# Tuning a helical minibinder against a BioF2-like acetyltransferase domain

The target was a BioF2-like acetyltransferase domain-containing protein from Candidatus Methanoperedens nitroreducens, and the sequence used may be just one domain of it.

Target sequence: MLSNKFRKNLRKGEKNIKKKIGNIEFKKFPTTNSLEKNLNDFWKMHQKKMNYQDVPGLSETQKGFLTDVAEKFAQNGWLNLSFLDVNGQHVSGVLGFEYSGKYYYYQTAFDPNYSYSLVIFIYYIS

The site combined a helical stretch of the target, T61 to N76, with strand residues F97, Y99, Y104 and Y106 and loop residues S59 and W78. A 63-residue minibinder covered it with two helices and a loop.

Starting binder: EEELLEKEAEEEEKFRKMFYELFQKAWYRYKDNEKKFKEAIELMKEIADAAGFDFEEILKELQ

Computed backbone of the complex, before any changes:
Amino acid sequence: MLSNKFRKNLRKGEKNIKKKIGNIEFKKFPTTNSLEKNLNDFWKMHQKKMNYQDVPGLSETQKGFLTDVAEKFAQNGWLNLSFLDVNGQHVSGVLGFEYSGKYYYYQTAFDPNYSYSLVIFIYYIS
Amino acid sequence: EEELLEKEAEEEEKFRKMFYELFQKAWYRYKDNEKKFKEAIELMKEIADAAGFDFEEILKELQ
């Protein structure tokens, strides 16, 4: 359970972002519908994160297996593929899984110009 | 309560079946590359642990 002070700091951060940046939208894609397109969008942002950190990205083999995992989870309704959008642009995202009401996040991505967006993202998924 | 336990058991069996399929895919894709196979298996362990399953028990059932 998050502390009241921590929750207050998250809400304050969201308020500042909305004031400075504009429209914020949370999007979730839990099914096989358009899964290939949504995964491609996620991997592109993930690569930008890795390039920013000067770390090699995931191999095509690793992405291939994670795609297989995502497809199976989506078929069962357990996929957590989600994005935080600012003015229609993905600025952060999660490729993860949820099962029996538990959430776990395997891969995260962010636009380097919006690195603080993961804090806001955690707020929306709480 | 008994209905909730039966539903939870059905979801657990569904997860185990999916996990077996993913293990088979990992073996098929990476059997010739020990490093990549280990990476796939560690991902599966993380998923199983997060969902509250004993990964070693699941692997034992596959053997």

All structures and outcomes here were model predictions, with no experimental testing. Each mutant was built on the best design so far, called the template, and compared with it. Substitutions always refer to the binder, and target residues are labelled as such.

## The face around target F65 and D68

The first mutant, K25Y+L43W, ranked worse than the starting design. K25 in helix 1 had rested against target D68, while L43 in helix 2 had touched target F65, L66 and Y106. The mutant had no reliable bound structure from which to read new contacts. Tryptophan may have crowded the leucine's space, or tyrosine may have been a poorer neighbor for aspartate than lysine was.

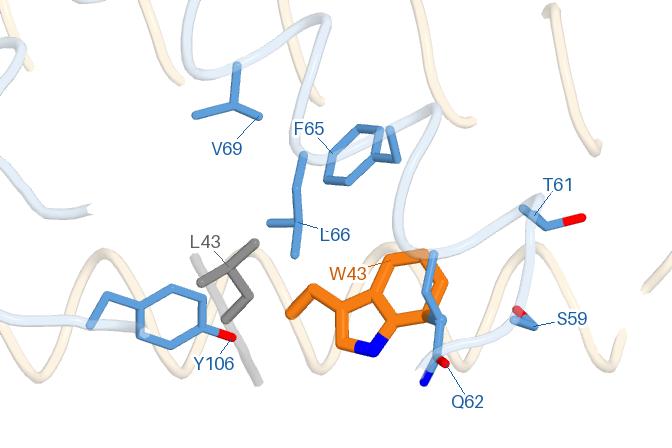
L43W near target F65, L66 and Y106, with the old side chain in gray, the new one in orange and target residues in blue. Throughout, dashed lines are the polar contacts of just the one model drawn; only those that persist from model to model count as bonds in the text.

Predicted binding was weaker with A40R. The helix 2 alanine had sat against target F65, and with arginine the complex could not be modelled with confidence. A long, charged side chain was probably hard to fit where a methyl group had met an aromatic ring.

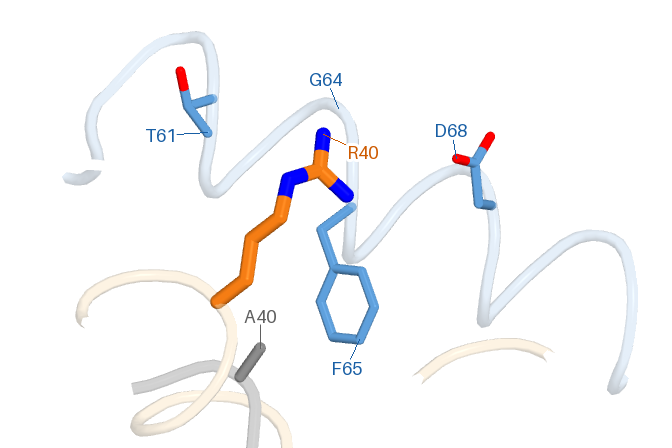
A40R with target T61, G64, F65 and D68.

R29H was computed to be unfavorable. R29, in helix 1, had formed a salt bridge with target D68, whereas the histidine mutant found no dependable binding arrangement. Histidine is shorter and mostly uncharged at neutral pH, so it plausibly lacked the reach and charge for that pairing.

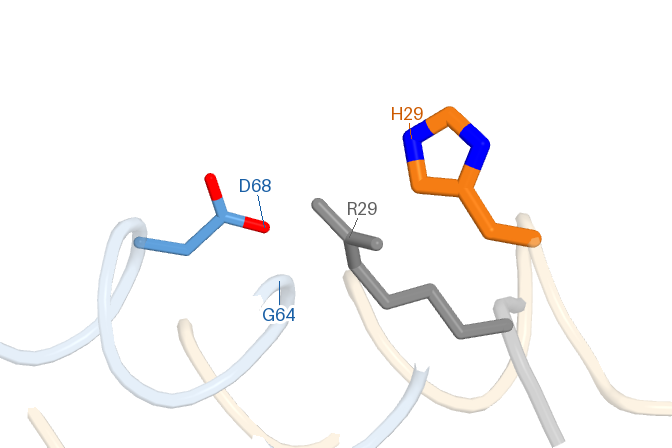
R29H beside target G64 and D68.

## The aromatic edge at target Y99 and the neighboring core

E11W left the ranking about where it was. The backbone of E11, early in helix 1, had hydrogen bonded to target Y99. Tryptophan instead lay against target W78 and Y99, and the backbone bond from binder E12 to Y99 also disappeared. With smaller shifts elsewhere, aromatic packing seemed to replace polar contacts for no net gain, and the template was unchanged.

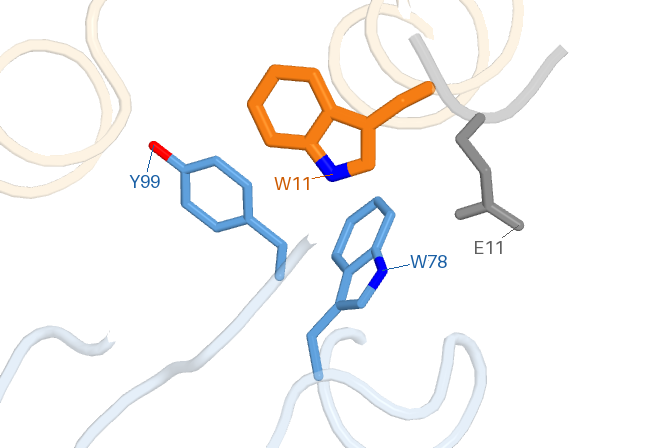
E11W alongside target W78 and Y99.

The double mutant L22F+F53Y ranked worse. L22 in helix 1 had nestled against target V69 and K72, and F53 in the loop against target Y99. No trustworthy complex emerged. A rigid ring at 22 might have been too bulky, or the new hydroxyl at 53 badly placed, and this mutant alone could not separate the two.

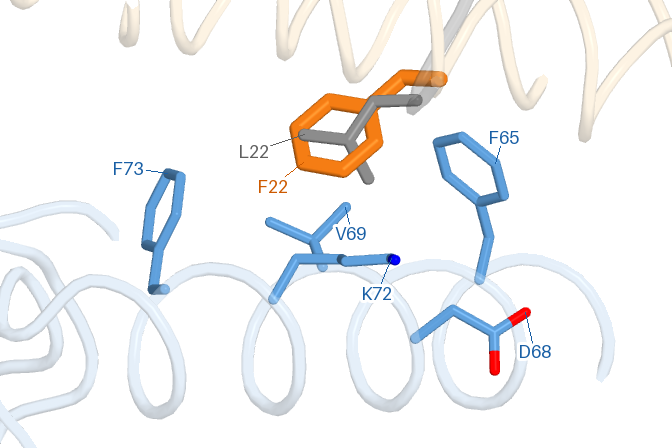
L22F among target F65, D68, V69, K72 and F73.

With E12A, predicted binding was essentially unchanged. Alanine made the same backbone hydrogen bond to target Y99 that glutamate had. That bond needed no particular side chain, which likely explained why the acidic group was dispensable. The template kept E12.

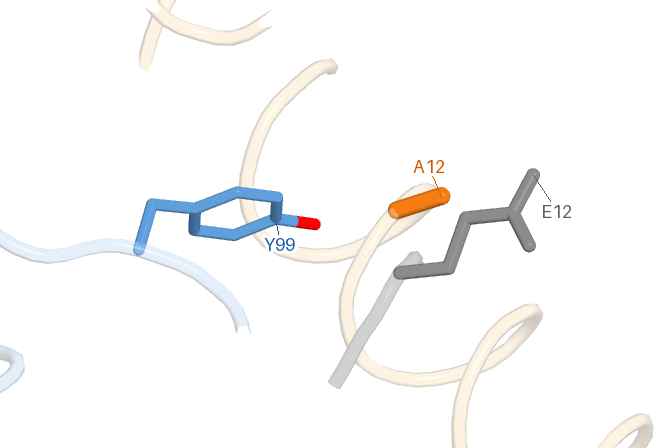
E12A next to target Y99.

E12T+F15M was computed to be neutral and was not carried forward. Threonine kept the backbone bond to target Y99 and also offered it a side-chain hydrogen bond. Methionine preserved the phenylalanine's packing on target W78 and Y99 and reached target F73, as a flexible hydrophobic chain can. Binder Y30 lost touch with target F65, but the contacts did not clearly explain why the additions brought no benefit.

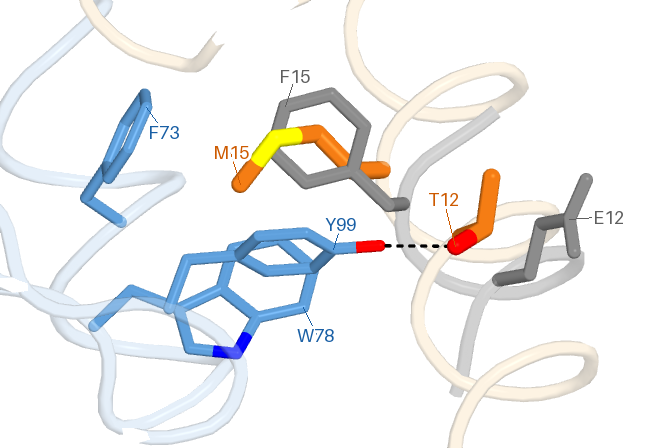
F15M and E12T with target F73, W78 and Y99.

For L43A, predicted binding was weaker. Leucine had filled the space between target F65, L66 and Y106, and the alanine mutant could not be placed on the target with any certainty. Trimming it to a methyl group probably left a hydrophobic gap. Together with the earlier tryptophan double mutant, this suggested a preference for a medium-sized side chain.

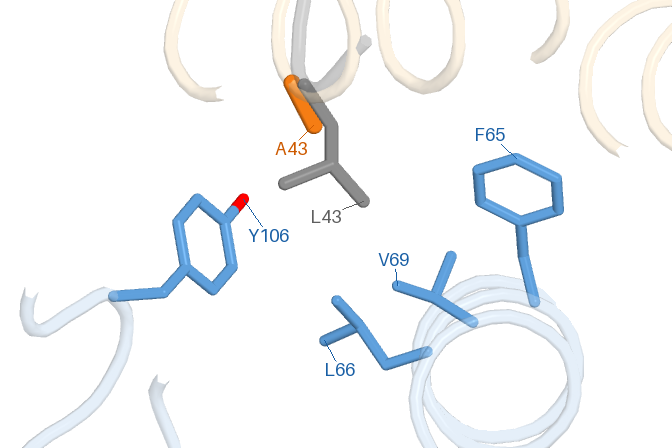
L43A, overlaid on the earlier design's pose, with target F65, L66, V69 and Y106.

F53Y on its own ranked level with the template and was set aside. Tyrosine kept the ring contact with target Y99 and added a hydrogen bond to it, perhaps worth little because water can satisfy such groups too. Its harmlessness here pointed to L22F as the likelier problem in L22F+F53Y.

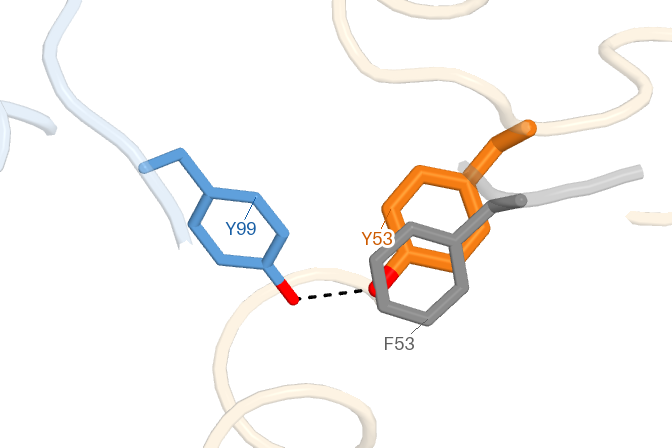
F53Y against target Y99.

## Helix 1 along target D68 to N76

R29K gave stronger predicted binding and became the template. Lysine formed a salt bridge with target D68, just as arginine had. Elsewhere, binder E11 gained packing on target Y99 and binder E39 on target T61, while binder L43 traded target Y106 for Q62. The slimmer lysine may have let the helices settle differently while keeping the charge that histidine lacked, although the salt bridge itself did not explain the gain.

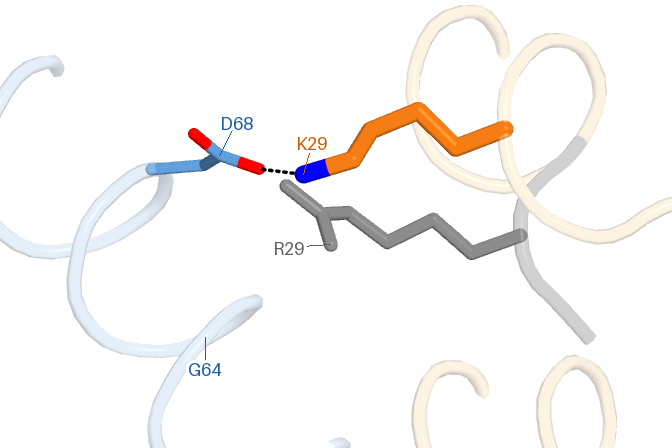
R29K beside target G64 and D68.

M18T+F19M ranked better, and both helix 1 substitutions were carried forward. M18 had spread across target K72, F73 and W78. Threonine gave up K72, stayed against the two aromatic residues and hydrogen bonded to target N76. Its methyl and hydroxyl groups seemed well matched to a spot where rings bordered an amide. Position 19 had no consistent target contact before or after, but it could have affected the binder's own packing, so neither substitution could be credited alone.

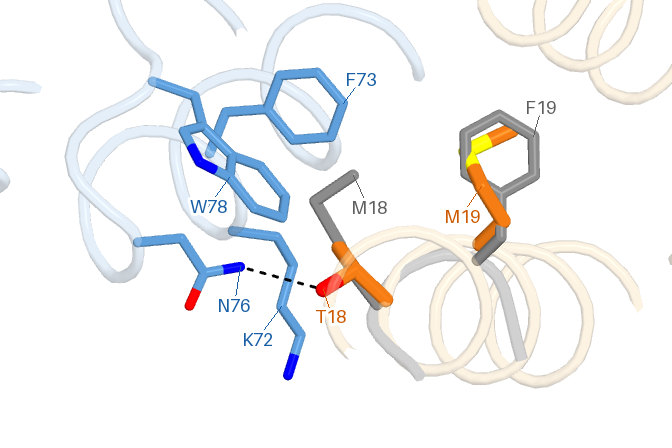
M18T and F19M with target K72, F73, N76 and W78.

K29Y+E39S was computed to be unfavorable. K29 had paired with target D68, and E39 in helix 2 had hydrogen bonded to target S59 while lying against target T61 and Q62. Neither replacement kept a lasting contact with the target, and new packing by binder M19 and Y30 apparently did not compensate. The result fitted a need for positive charge at 29, though shortening residue 39 could also have contributed.

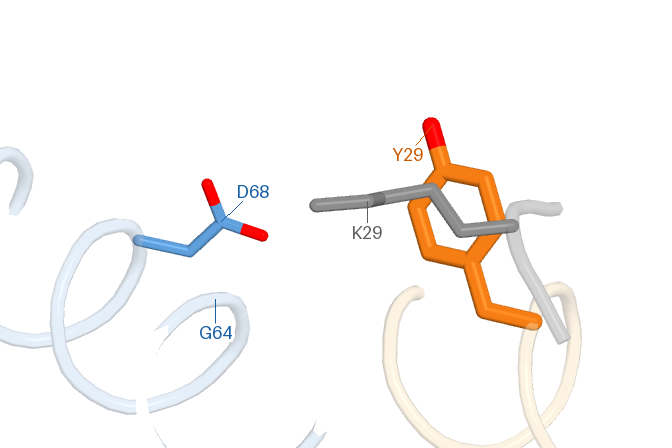
K29Y near target G64 and D68.

Predicted binding was far weaker for E21Q+L22W. In the template, E21 had a salt bridge with target K72, and L22 fitted against target D68, V69 and K72. The mutant yielded no credible bound structure. Glutamine removed the charge and tryptophan added considerable bulk, either of which could have hurt. This was the second time a ring at 22 had accompanied a worse ranking, which suggested limited room there.

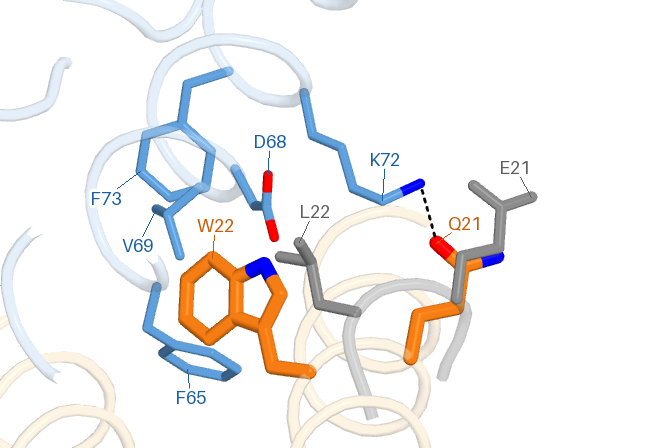
L22W and E21Q with target F65, D68, V69, K72 and F73.

## The target's strands and the rim of the site

A50M was computed to be favorable and joined the template. Alanine, late in helix 2, had touched only target Y104. Methionine extended across target F97, Y104 and Y106, while binder Y30 regained target F65 and binder I47 lost target V69. The flexible, sulfur-containing chain probably covered aromatic surface that alanine had been too short to reach.

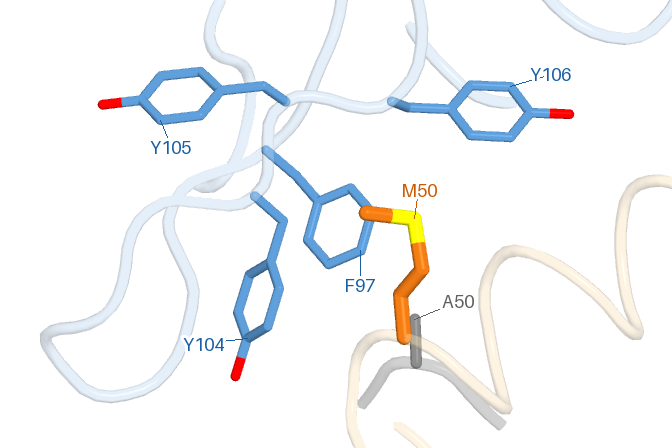
A50M against target F97, Y104, Y105 and Y106.

K14E made no real difference to predicted binding, so lysine stayed. This helix 1 residue had leaned on target N76 and W78, and glutamate retained only W78. Tolerance of a charge reversal suggested that the position contributed mainly through the nonpolar part of its side chain.

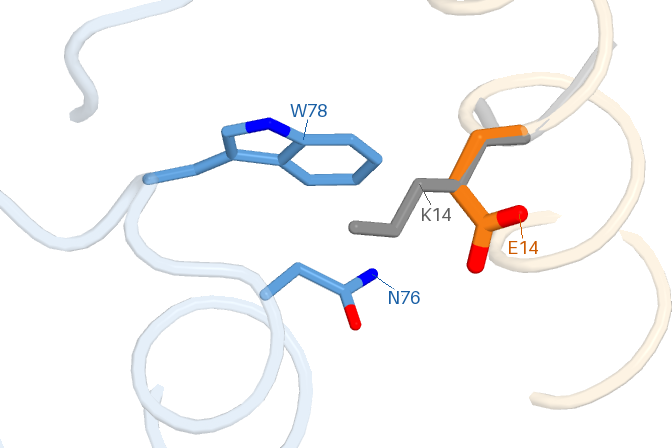
K14E near target N76 and W78.

K25I ranked about the same as the template and was not adopted. By now K25 both packed against target D68 and formed a salt bridge with it, and isoleucine kept just the packing. Binder L22 picked up target F65, while binder E46 lost its packing on target Y106. The charge at 25 may have been expendable because binder K29 was there to pair with the same aspartate.

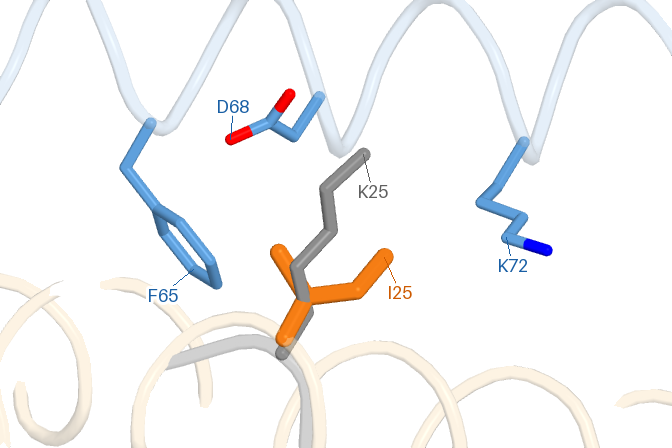
K25I with target F65, D68 and K72.

E11R+A51P was computed to be neither favorable nor unfavorable, leaving the template as it was. Arginine kept the glutamate's backbone bond and packing at target Y99, and also touched and hydrogen bonded to target S100. Proline, in helix 2, broadened the alanine's contact with target F97 to include Y99 and Y104. However, binder E12 lost its backbone bond to target Y99, and proline tends to strain helices, so gains and costs may have cancelled.

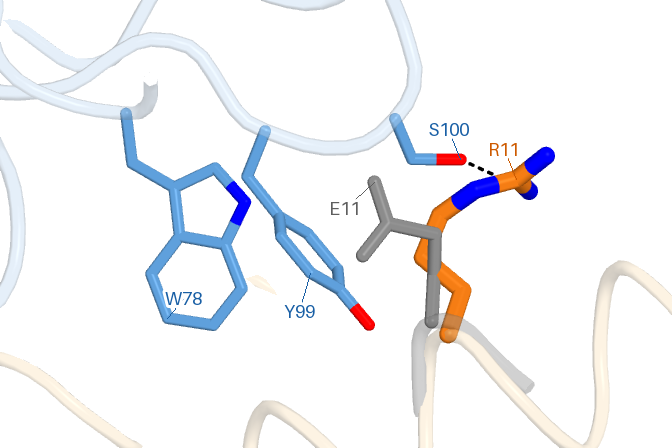
E11R with target W78, Y99 and S100.

I47M ranked worse. Isoleucine in helix 2 had packed against target F73, F97 and Y106, and methionine kept these while reaching target F65 and V69. Meanwhile, binder E11 and E12 lost their backbone bonds to target Y99. The longer, more flexible chain may have nudged the binder out of position. Since E11W had shed the same bonds without penalty, the contacts did not fully explain the decline.

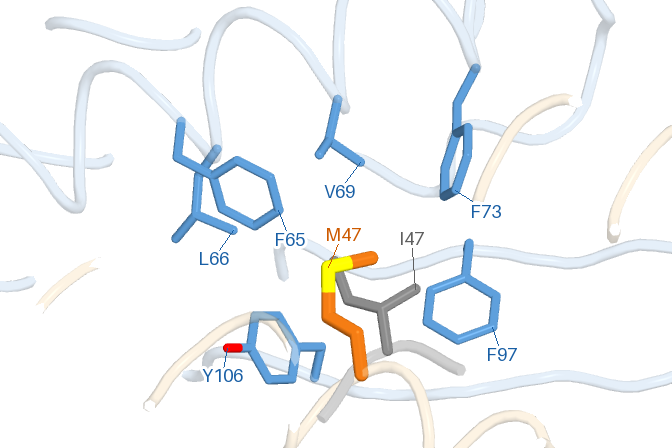
I47M among target F65, L66, V69, F73, F97 and Y106.

## The whole interface

The best design carried M18T+F19M+R29K+A50M. It ranked far better than the starting binder, and its interface was predicted with confidence.

Final binder: EEELLEKEAEEEEKFRKTMYELFQKAWYKYKDNEKKFKEAIELMKEIADMAGFDFEEILKELQ

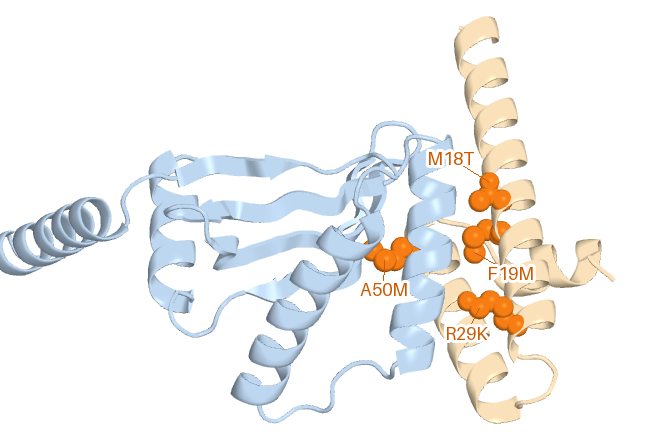
The final complex, with the target in pale blue, the binder in pale orange and side chains that differ from the start as orange spheres.

The predictions favored a closely fitted hydrophobic core: binder A40 and L43 against target F65, I47 against target F73, F97 and Y106, and L22 against target V69. Position 40 appeared to need a small side chain and the others medium aliphatic ones. Position 50 had room for more, and methionine there covered the target's aromatic strands.

Around that core, the predictions favored a positive charge at binder 29 facing target D68, with lysine ahead of arginine. Threonine at 18, bonding to target N76, did well together with methionine at 19. Binder E21 opposite target K72 and E39 near target S59 looked worth keeping, though neither was changed alone.

Binder positions 11, 12, 14, 15, 25, 51 and 53 accepted certain substitutions without a computed gain, even when contacts were added. The predictions argued against arginine at 40, alanine at 43, methionine at 47 and histidine at 29. Less certainly, because these came in double mutants, they also argued against aromatic rings at 22, 25, 29 and 43.